Designing a minibinder against a universal stress protein

A phenylalanine sits in a loop of the target, near a strand whose backbone can pair with a strand from another protein. The target is a nucleotide-binding universal stress protein of the UspA family from Selenomonadales, and the binder is a 63-residue miniprotein. All structures and binding effects described here come from prediction rather than measurement.

Target sequence: MDQPDTKSCIQYKQILVPIDGSENSCRAIAAAVDMAELSQATISILYILTFSQQTPLQKQIHGDKVPHEVRSNPVAFAKSMLKDAGKLIPKHIPRHTYYEIGEPGIAITDFAQRNHYDVIVIGSRGLNFLSGIWQGSVSKYVTANAQCSVLIIK

Starting binder: MKKLRYRMIIKDGDEQVNVTFKSAEQLRILVKAIKEDPDITILEIYAENENGEIVEYLERYLL

Predicted starting complex, target first:
Amino acid sequence: MDQPDTKSCIQYKQILVPIDGSENSCRAIAAAVDMAELSQATISILYILTFSQQTPLQKQIHGDKVPHEVRSNPVAFAKSMLKDAGKLIPKHIPRHTYYEIGEPGIAITDFAQRNHYDVIVIGSRGLNFLSGIWQGSVSKYVTANAQCSVLIIK
Amino acid sequence: MKKLRYRMIIKDGDEQVNVTFKSAEQLRILVKAIKEDPDITILEIYAENENGEIVEYLERYLL
Repeated sequence: MDQPDTKSCIQYKQILVPIDGSENSCRAIAAAVDMAELSQATISILYILTFSQQTPLQKQIHGDKVPHEVRSNPVAFAKSMLKDAGKLIPKHIPRHTYYEIGEPGIAITDFAQRNHYDVIVIGSRGLNFLSGIWQGSVSKYVTANAQCSVLIIK
Repeated sequence: MKKLRYRMIIKDGDEQVNVTFKSAEQLRILVKAIKEDPDITILEIYAENENGEIVEYLERYLL
């Protein structure tokens, strides 16, 4: 056998890209596209609806106003966001979109394990504002707890 | 760690969606919000241990 054995090389065939609805999602998607071009991988985009976005007008959501679109139909909002994110992926790359509800770090790591992703490509607290859902340590939690490779996009 | 993990399985159209939560308060918020959406059905609510074994079904909170 004159060709390298692909079992002995790291290949990312199933790439998970969690998004949070902020501008930083585009950078993570772009990196995943570059990886998928090299490895002919499938890209899955995952949006996590968090309680701070899904909570009705409850007293404990101080200072955190839920956007009108999220309050009126949070599932439709998530699906619209996933559709827009999917448009950033060239048509020749197989892609899927998913949403789940919960705490982002936990939901992302569970989703990746349950569905056997090879790598999670996730944005960090970068130079673009992290004013959205993923404040603080989501990427840190995912790095510490995921059972697959994690690529942090800064 | 010997913490229970809480899960809810919902159906949205033809898809099953996993939901995780940490507290009874979050569960009450979830149930109220989901029941207001006629396209979503709650299938299961349960707690599992660190080994993935179900230790308690929580459907009583659907009442």

At the start, the binder's second strand pairs with the target's backbone at Ile101, and its first helix rests against that phenylalanine, Phe51. Each trial makes one or more replacements in the binder and is compared with the best design so far.

Trial 1. D12W, N18E, V19Y and Q26R come together. Binder Asp12 bonds to the target's Lys79 and Tyr99, Asn18 lies against Glu100 and Arg114, Val19 touches Ile101, and Gln26 touches Phe51. The set is computed to be unfavorable. No reliable pose emerges, so losing the salt bridge to Lys79 is only one possible cause.

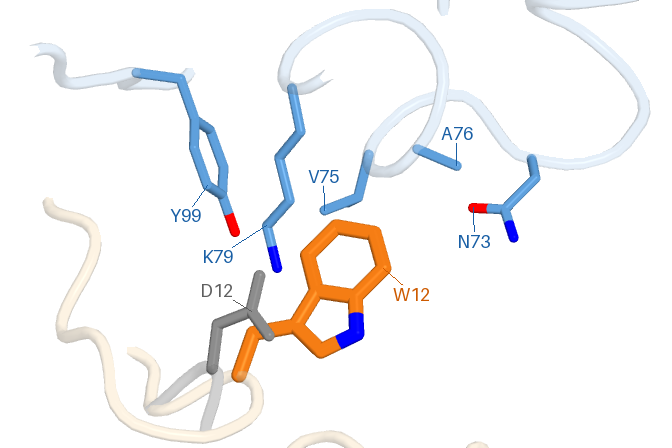
D12W laid onto the earlier pose near target Lys79 and Tyr99, with the old side chain gray, the new one orange and target residues blue. Only one of the repeated predictions is pictured each time, with dashes for its possible hydrogen bonds; only those that persist from model to model count as bonds in the text.

Trial 2. L30T changes a helix leucine that rests on the target's Phe51. The variant is predicted to bind more weakly, and its placement is uncertain. Perhaps this particular design has too little other support to spare any nonpolar surface.

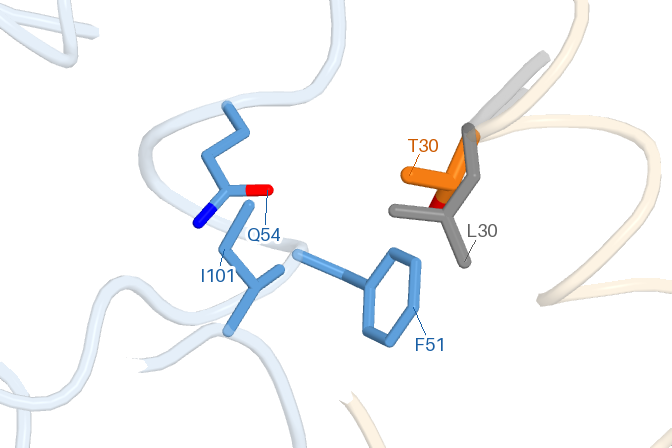
L30T laid onto the earlier pose, with target Phe51, Gln54 and Ile101.

Trial 3. V17I and N18D alter strand residues that between them touch the target's Tyr99, Glu100 and Arg114, while I29L alters one with no lasting contact. The variant comes out behind in the prediction, without a dependable pose. An aspartate near the target's Glu100 might be repelled, but the replacements cannot be separated.

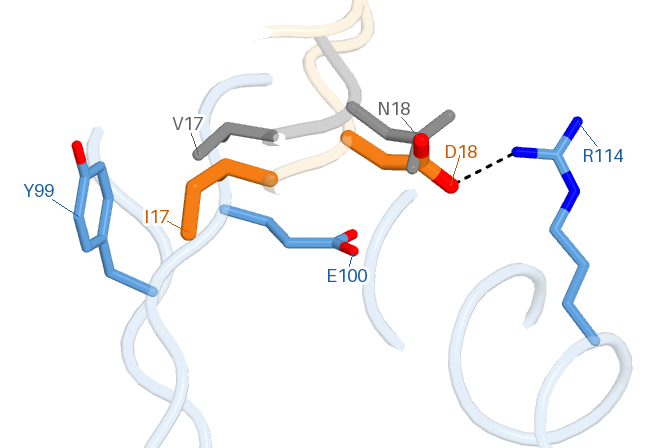
N18D and V17I, with target Tyr99, Glu100 and Arg114.

Trial 4. D37I replaces a loop aspartate that only grazes the target's Asn73. It is strongly favored by the calculation and is carried forward. The pose shifts, and Ile37 settles against the target's Pro74 and Val75. A branched hydrocarbon probably suits this nonpolar patch better than a charge that prefers water.

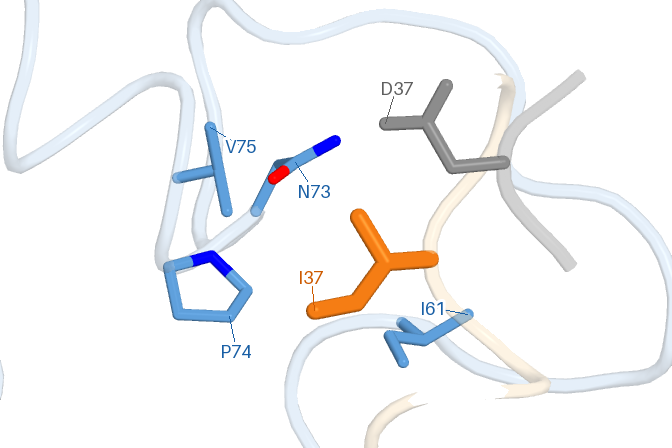
D37I, with target Asn73, Pro74 and Val75.

Trial 5. I10L, V17I, N18Q and I37Y are combined. Binder Ile10 brushes the target's Tyr99 and Ile101, Val17 and Asn18 lie along the target strand, and Ile37 covers Pro74 and Val75. The result is far inferior by the score, and the binder cannot be placed with confidence. Tyrosine may fit that patch poorly, though the other replacements could contribute.

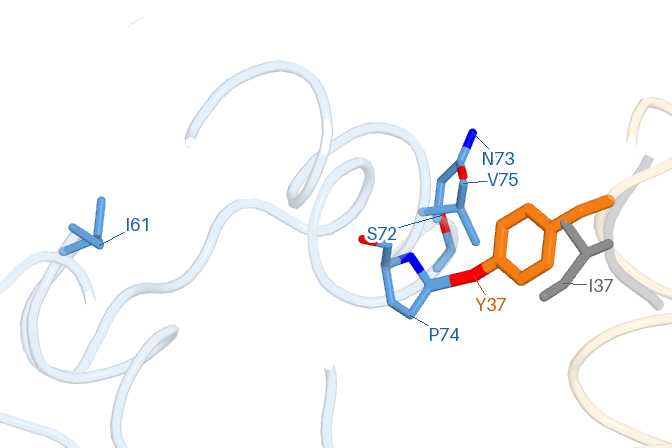
I37Y, with target Asn73, Pro74 and Val75.

Trial 6. N18H changes the residue against the target's Glu100 and Arg114, Q26K one that now skims Phe51, and I29F one that now leans on Phe51. The variant is predicted to bind more tightly, and all three are kept. His18 adds hydrogen bonds with the target's Glu100 and Arg114, Lys26 forms a salt bridge with Glu103, and Phe29 spreads across Phe51, Ser52 and Gln53. Binder Lys22 moves from Glu103 to Ile106. Any of these changes could account for the gain.

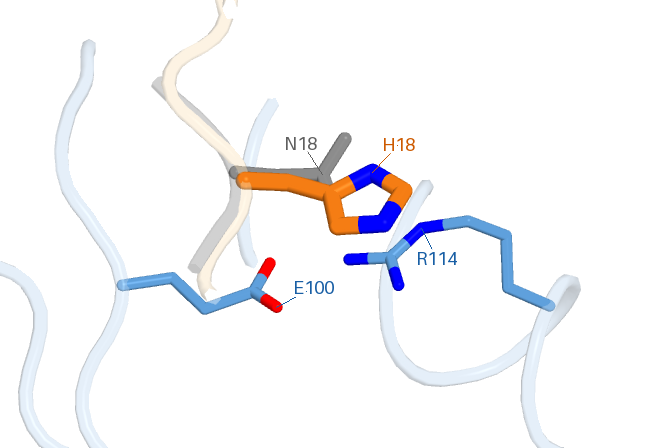
N18H, with target Glu100 and Arg114.

Trial 7. I40L swaps a loop residue in faint contact with the target's Tyr99 for its isomer. The prediction is about level, and the replacement is not kept. Leu40 only brushes the target's Val75 and Tyr99, and gains and losses elsewhere may cancel.

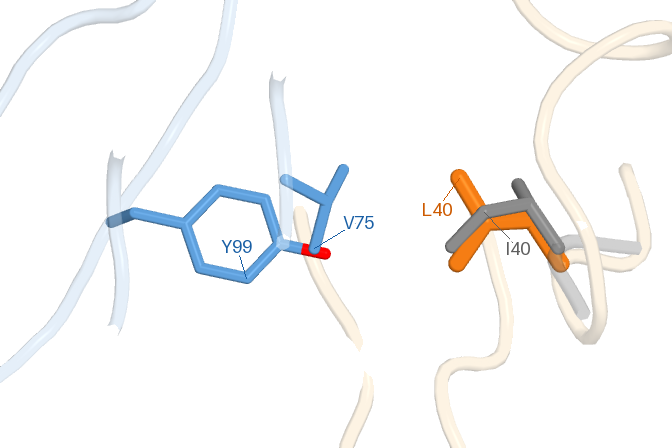
I40L, with target Val75 and Tyr99.

Trial 8. V19A, A24E, L30T and I40L are made together. Binder Val19 touches the target's Ile101, Leu30 touches Phe51, Ile40 grazes Tyr99, and Ala24 has no steady partner. The set is computed to be favorable, and all four are carried forward. Ala19 and Thr30 keep their predecessors' partners, Glu24 stays clear of the target, and Leu40 rests on Val75. Binder Thr20 gains backbone pairing with the target's Glu103. Smaller side chains may let the strands sit closer, though no single replacement can be credited. L30T, unfavorable alone in trial 2, evidently depends on its surroundings.

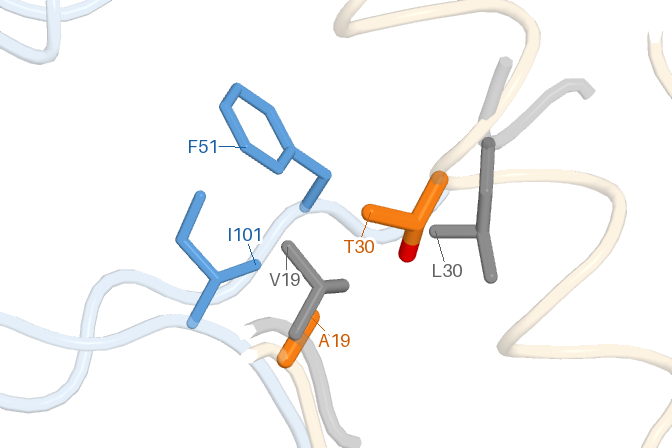
L30T and V19A, with target Phe51 and Ile101.

Trial 9. R5D, F21Q and K22L come next. Binder Arg5 touches the target's Ile106 and pairs with Asp110, Phe21 lies on Gly102, and Lys22 contacts Glu103, Ile106 and Tyr141. The variant is disfavored by the calculation. Asp5 loses touch with the target, Gln21 turns to Ile106, and Leu22 just reaches Gly102. The lost salt bridge and binder Thr20's lost backbone pairing with Glu103 are both plausible costs.

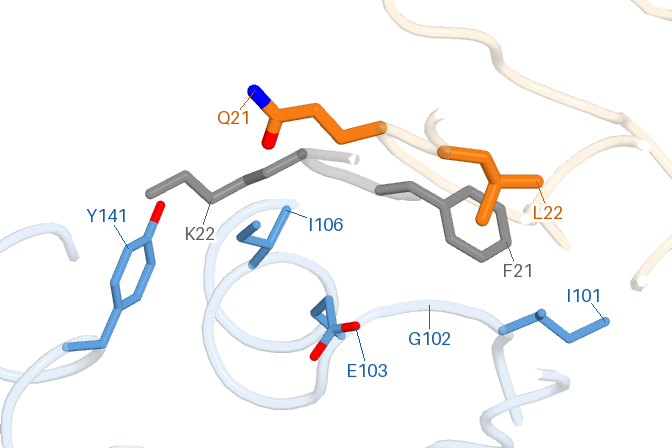
F21Q and K22L, with target Gly102, Glu103, Ile106 and Tyr141.

Trial 10. R7K changes a residue paired with the target's Asp110 and close to Arg114, and F29K changes the ring against Phe51, Ser52 and Gln53. E15K and L43E alter residues without steady contacts. The score is essentially unchanged, so none is kept. Lys7 holds the salt bridge and no longer crowds the like-charged Arg114, while Lys29 leaves the interface. Either the ring matters little or the other replacements offset its loss.

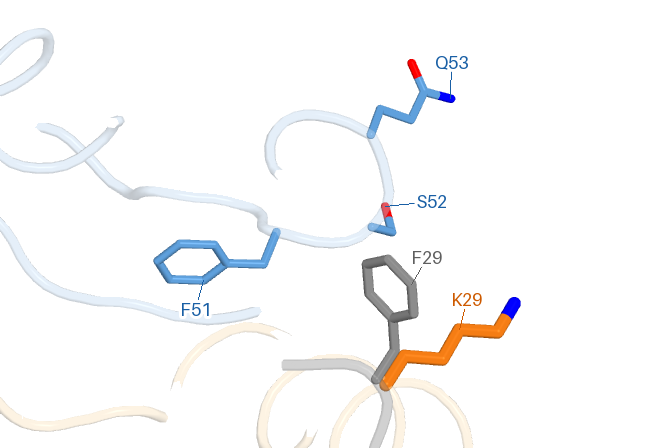
F29K, with target Phe51, Ser52 and Gln53.

Trial 11. R7Y, T20S, S23A and T30R are combined. Binder Arg7 pairs with the target's Asp110, Thr20 bonds to the strand and touches Ile106 and Ala107, Ser23 has a backbone hydrogen bond with Glu103, and Thr30 meets Phe51. Binding is predicted to be much weaker. Tyr7 trades the salt bridge for a hydrogen bond, Ala23 loses contact, and Arg30 still touches Phe51. Ser20 keeps the backbone pairing but loses the packing, probably for lack of threonine's methyl group. These losses may add up.

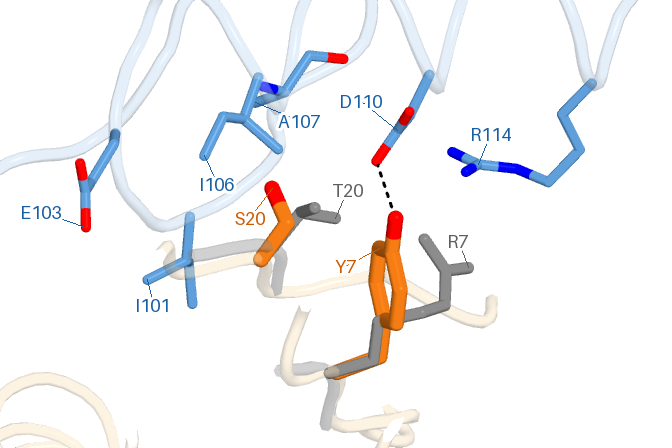
T20S and R7Y, with target Ile106, Ala107, Asp110 and Arg114.

Trial 12. F21V alone shrinks the side chain lying on the target's Gly102. It comes out behind in the prediction. Val21 barely reaches Gly102 and Glu103, and binder Thr20, Lys22 and Ser23 each lose a contact. Glycine leaves its backbone exposed, so a flat ring may cover it well while steadying the neighboring binder residues.

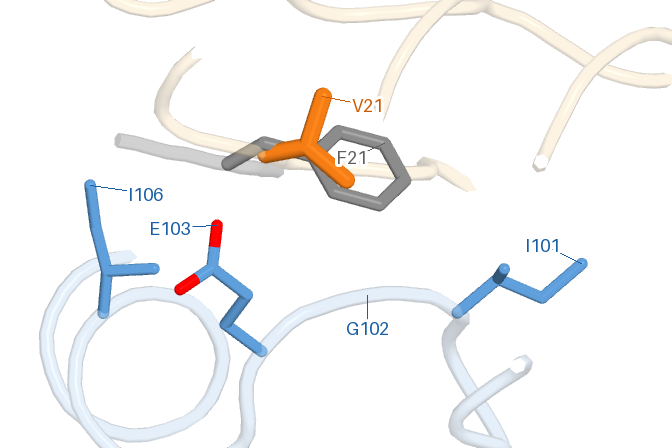
F21V, with target Ile101, Gly102 and Glu103.

Trial 13. I10L and A19V change residues that respectively graze and touch the target's Ile101, F21Y changes the ring on Gly102, and T30Y a contact with Phe51. The set is inferior by the score. All four keep their partners and Tyr21 also reaches Glu103, but binder Arg5, Val17 and Thr20 lose some packing. Added bulk may disturb the fit, although the contacts do not single out a cause.

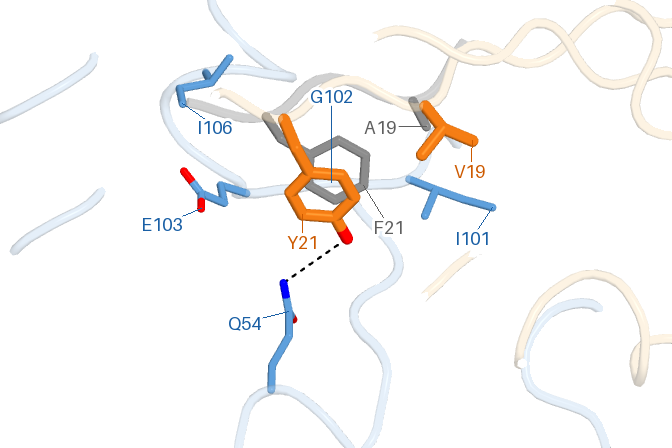
F21Y and A19V, with target Ile101, Gly102 and Glu103.

Trial 14. F21L and K22R alter residues against the target's Gly102, Glu103, Ile106 and Tyr141. I37Y and L40S alter loop residues against Phe51, Pro74 and Val75. The combination is computed to be strongly unfavorable. Leu21 stays on Gly102, but Arg22 misses Tyr141, Tyr37 trades Phe51 for Asn73, and Ser40 lets go of Val75. Thinner nonpolar packing by the loop is a likely contributor.

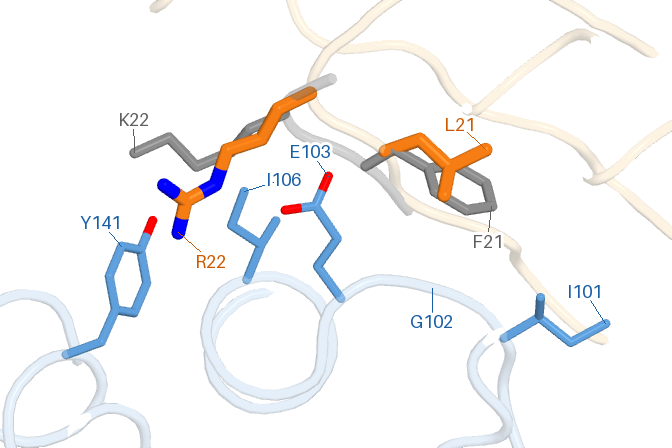
K22R and F21L, with target Gly102, Glu103, Ile106 and Tyr141.

Trial 15. D12M, F21L and S23E replace the binder's partner for the target's Lys79 and Tyr99, its cover for Gly102, and a residue bonded to Glu103. The variant falls far behind in the prediction. Met12 rests on the target's Val75, while binder Glu15 takes over the bonds to Lys79 and Tyr99. Leu21 touches Gly102 and Glu103, and Glu23 keeps the backbone bond but brings a like charge close to Glu103. That repulsion and the missing ring may both contribute.

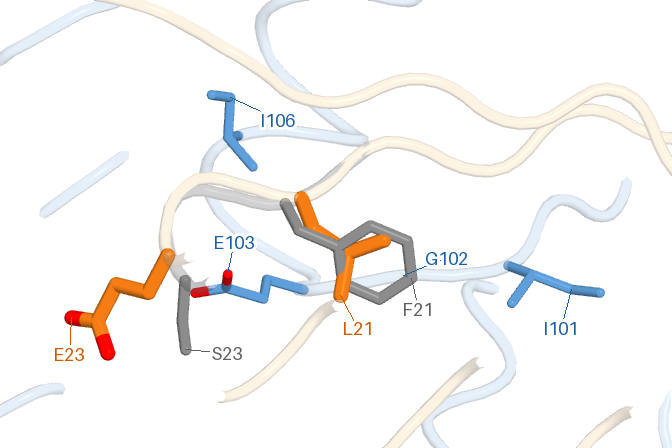
F21L and S23E, with target Gly102 and Glu103.

Trial 16. D39Q changes a loop aspartate with no lasting target contact. The calculation finds little difference, and it is not kept. Gln39 reaches the target's Val75, but this extra contact apparently adds little.

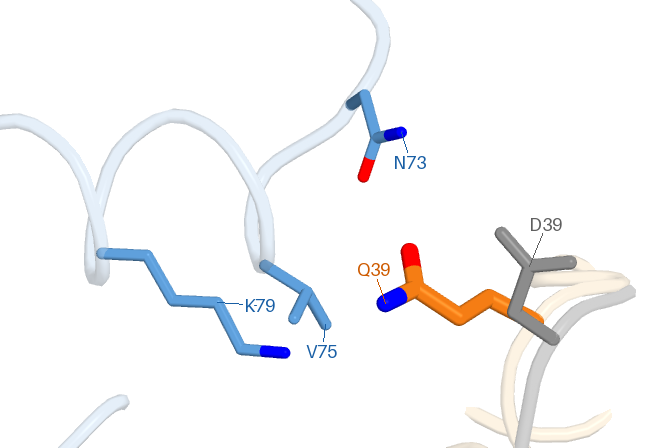
D39Q, with target Asn73, Val75 and Lys79.

The best design overall is that of trial 8, carrying N18H, V19A, A24E, Q26K, I29F, L30T, D37I and I40L. It is predicted to bind much more tightly than the start, with a confidently modelled interface.

Final binder: MKKLRYRMIIKDGDEQVHATFKSEEKLRFTVKAIKEIPDLTILEIYAENENGEIVEYLERYLL

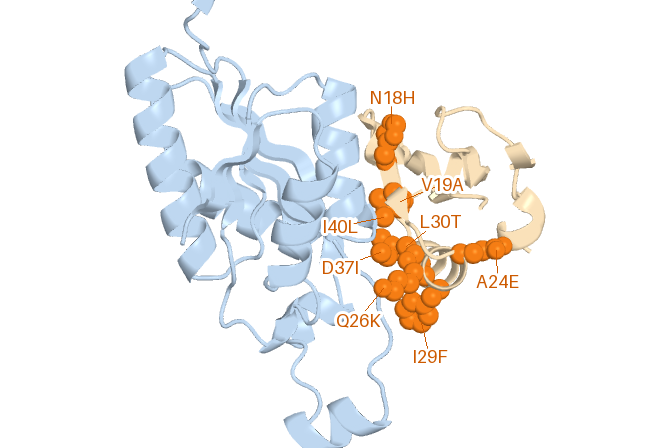
The final complex, with the target pale blue, the binder pale orange and the side chains that differ from the start as orange spheres.

The predictions favor a binder that pairs its backbone with the target's Ile101 and Glu103, using binder His18 and Thr20. Along that strand, they favor small Ala19 against the target's Ile101, threonine at 20 to reach Ile106 and Ala107, and phenylalanine at 21 over Gly102. Every variant lacking Phe21 fares worse, though only valine is tried alone.

The clearest single gain is isoleucine at binder position 37, which finally packs against the target's Phe51 and Pro74 while Leu40 covers Val75. Binder Phe29 and Thr30 also meet Phe51, although Phe29 may be dispensable. Around this core, the favored design matches charges: binder positions 5 and 7 are positive for the target's Asp110, Lys26 pairs with Glu103, and Asp12 pairs with Lys79.

The predictions argue against aspartate at binder position 37 and valine at 21. Less certainly, because these come in combinations, they disfavor tyrosine at 37, serine at 20 or 40, and acidic residues at 5, 18 or 23, near the target's own acidic side chains.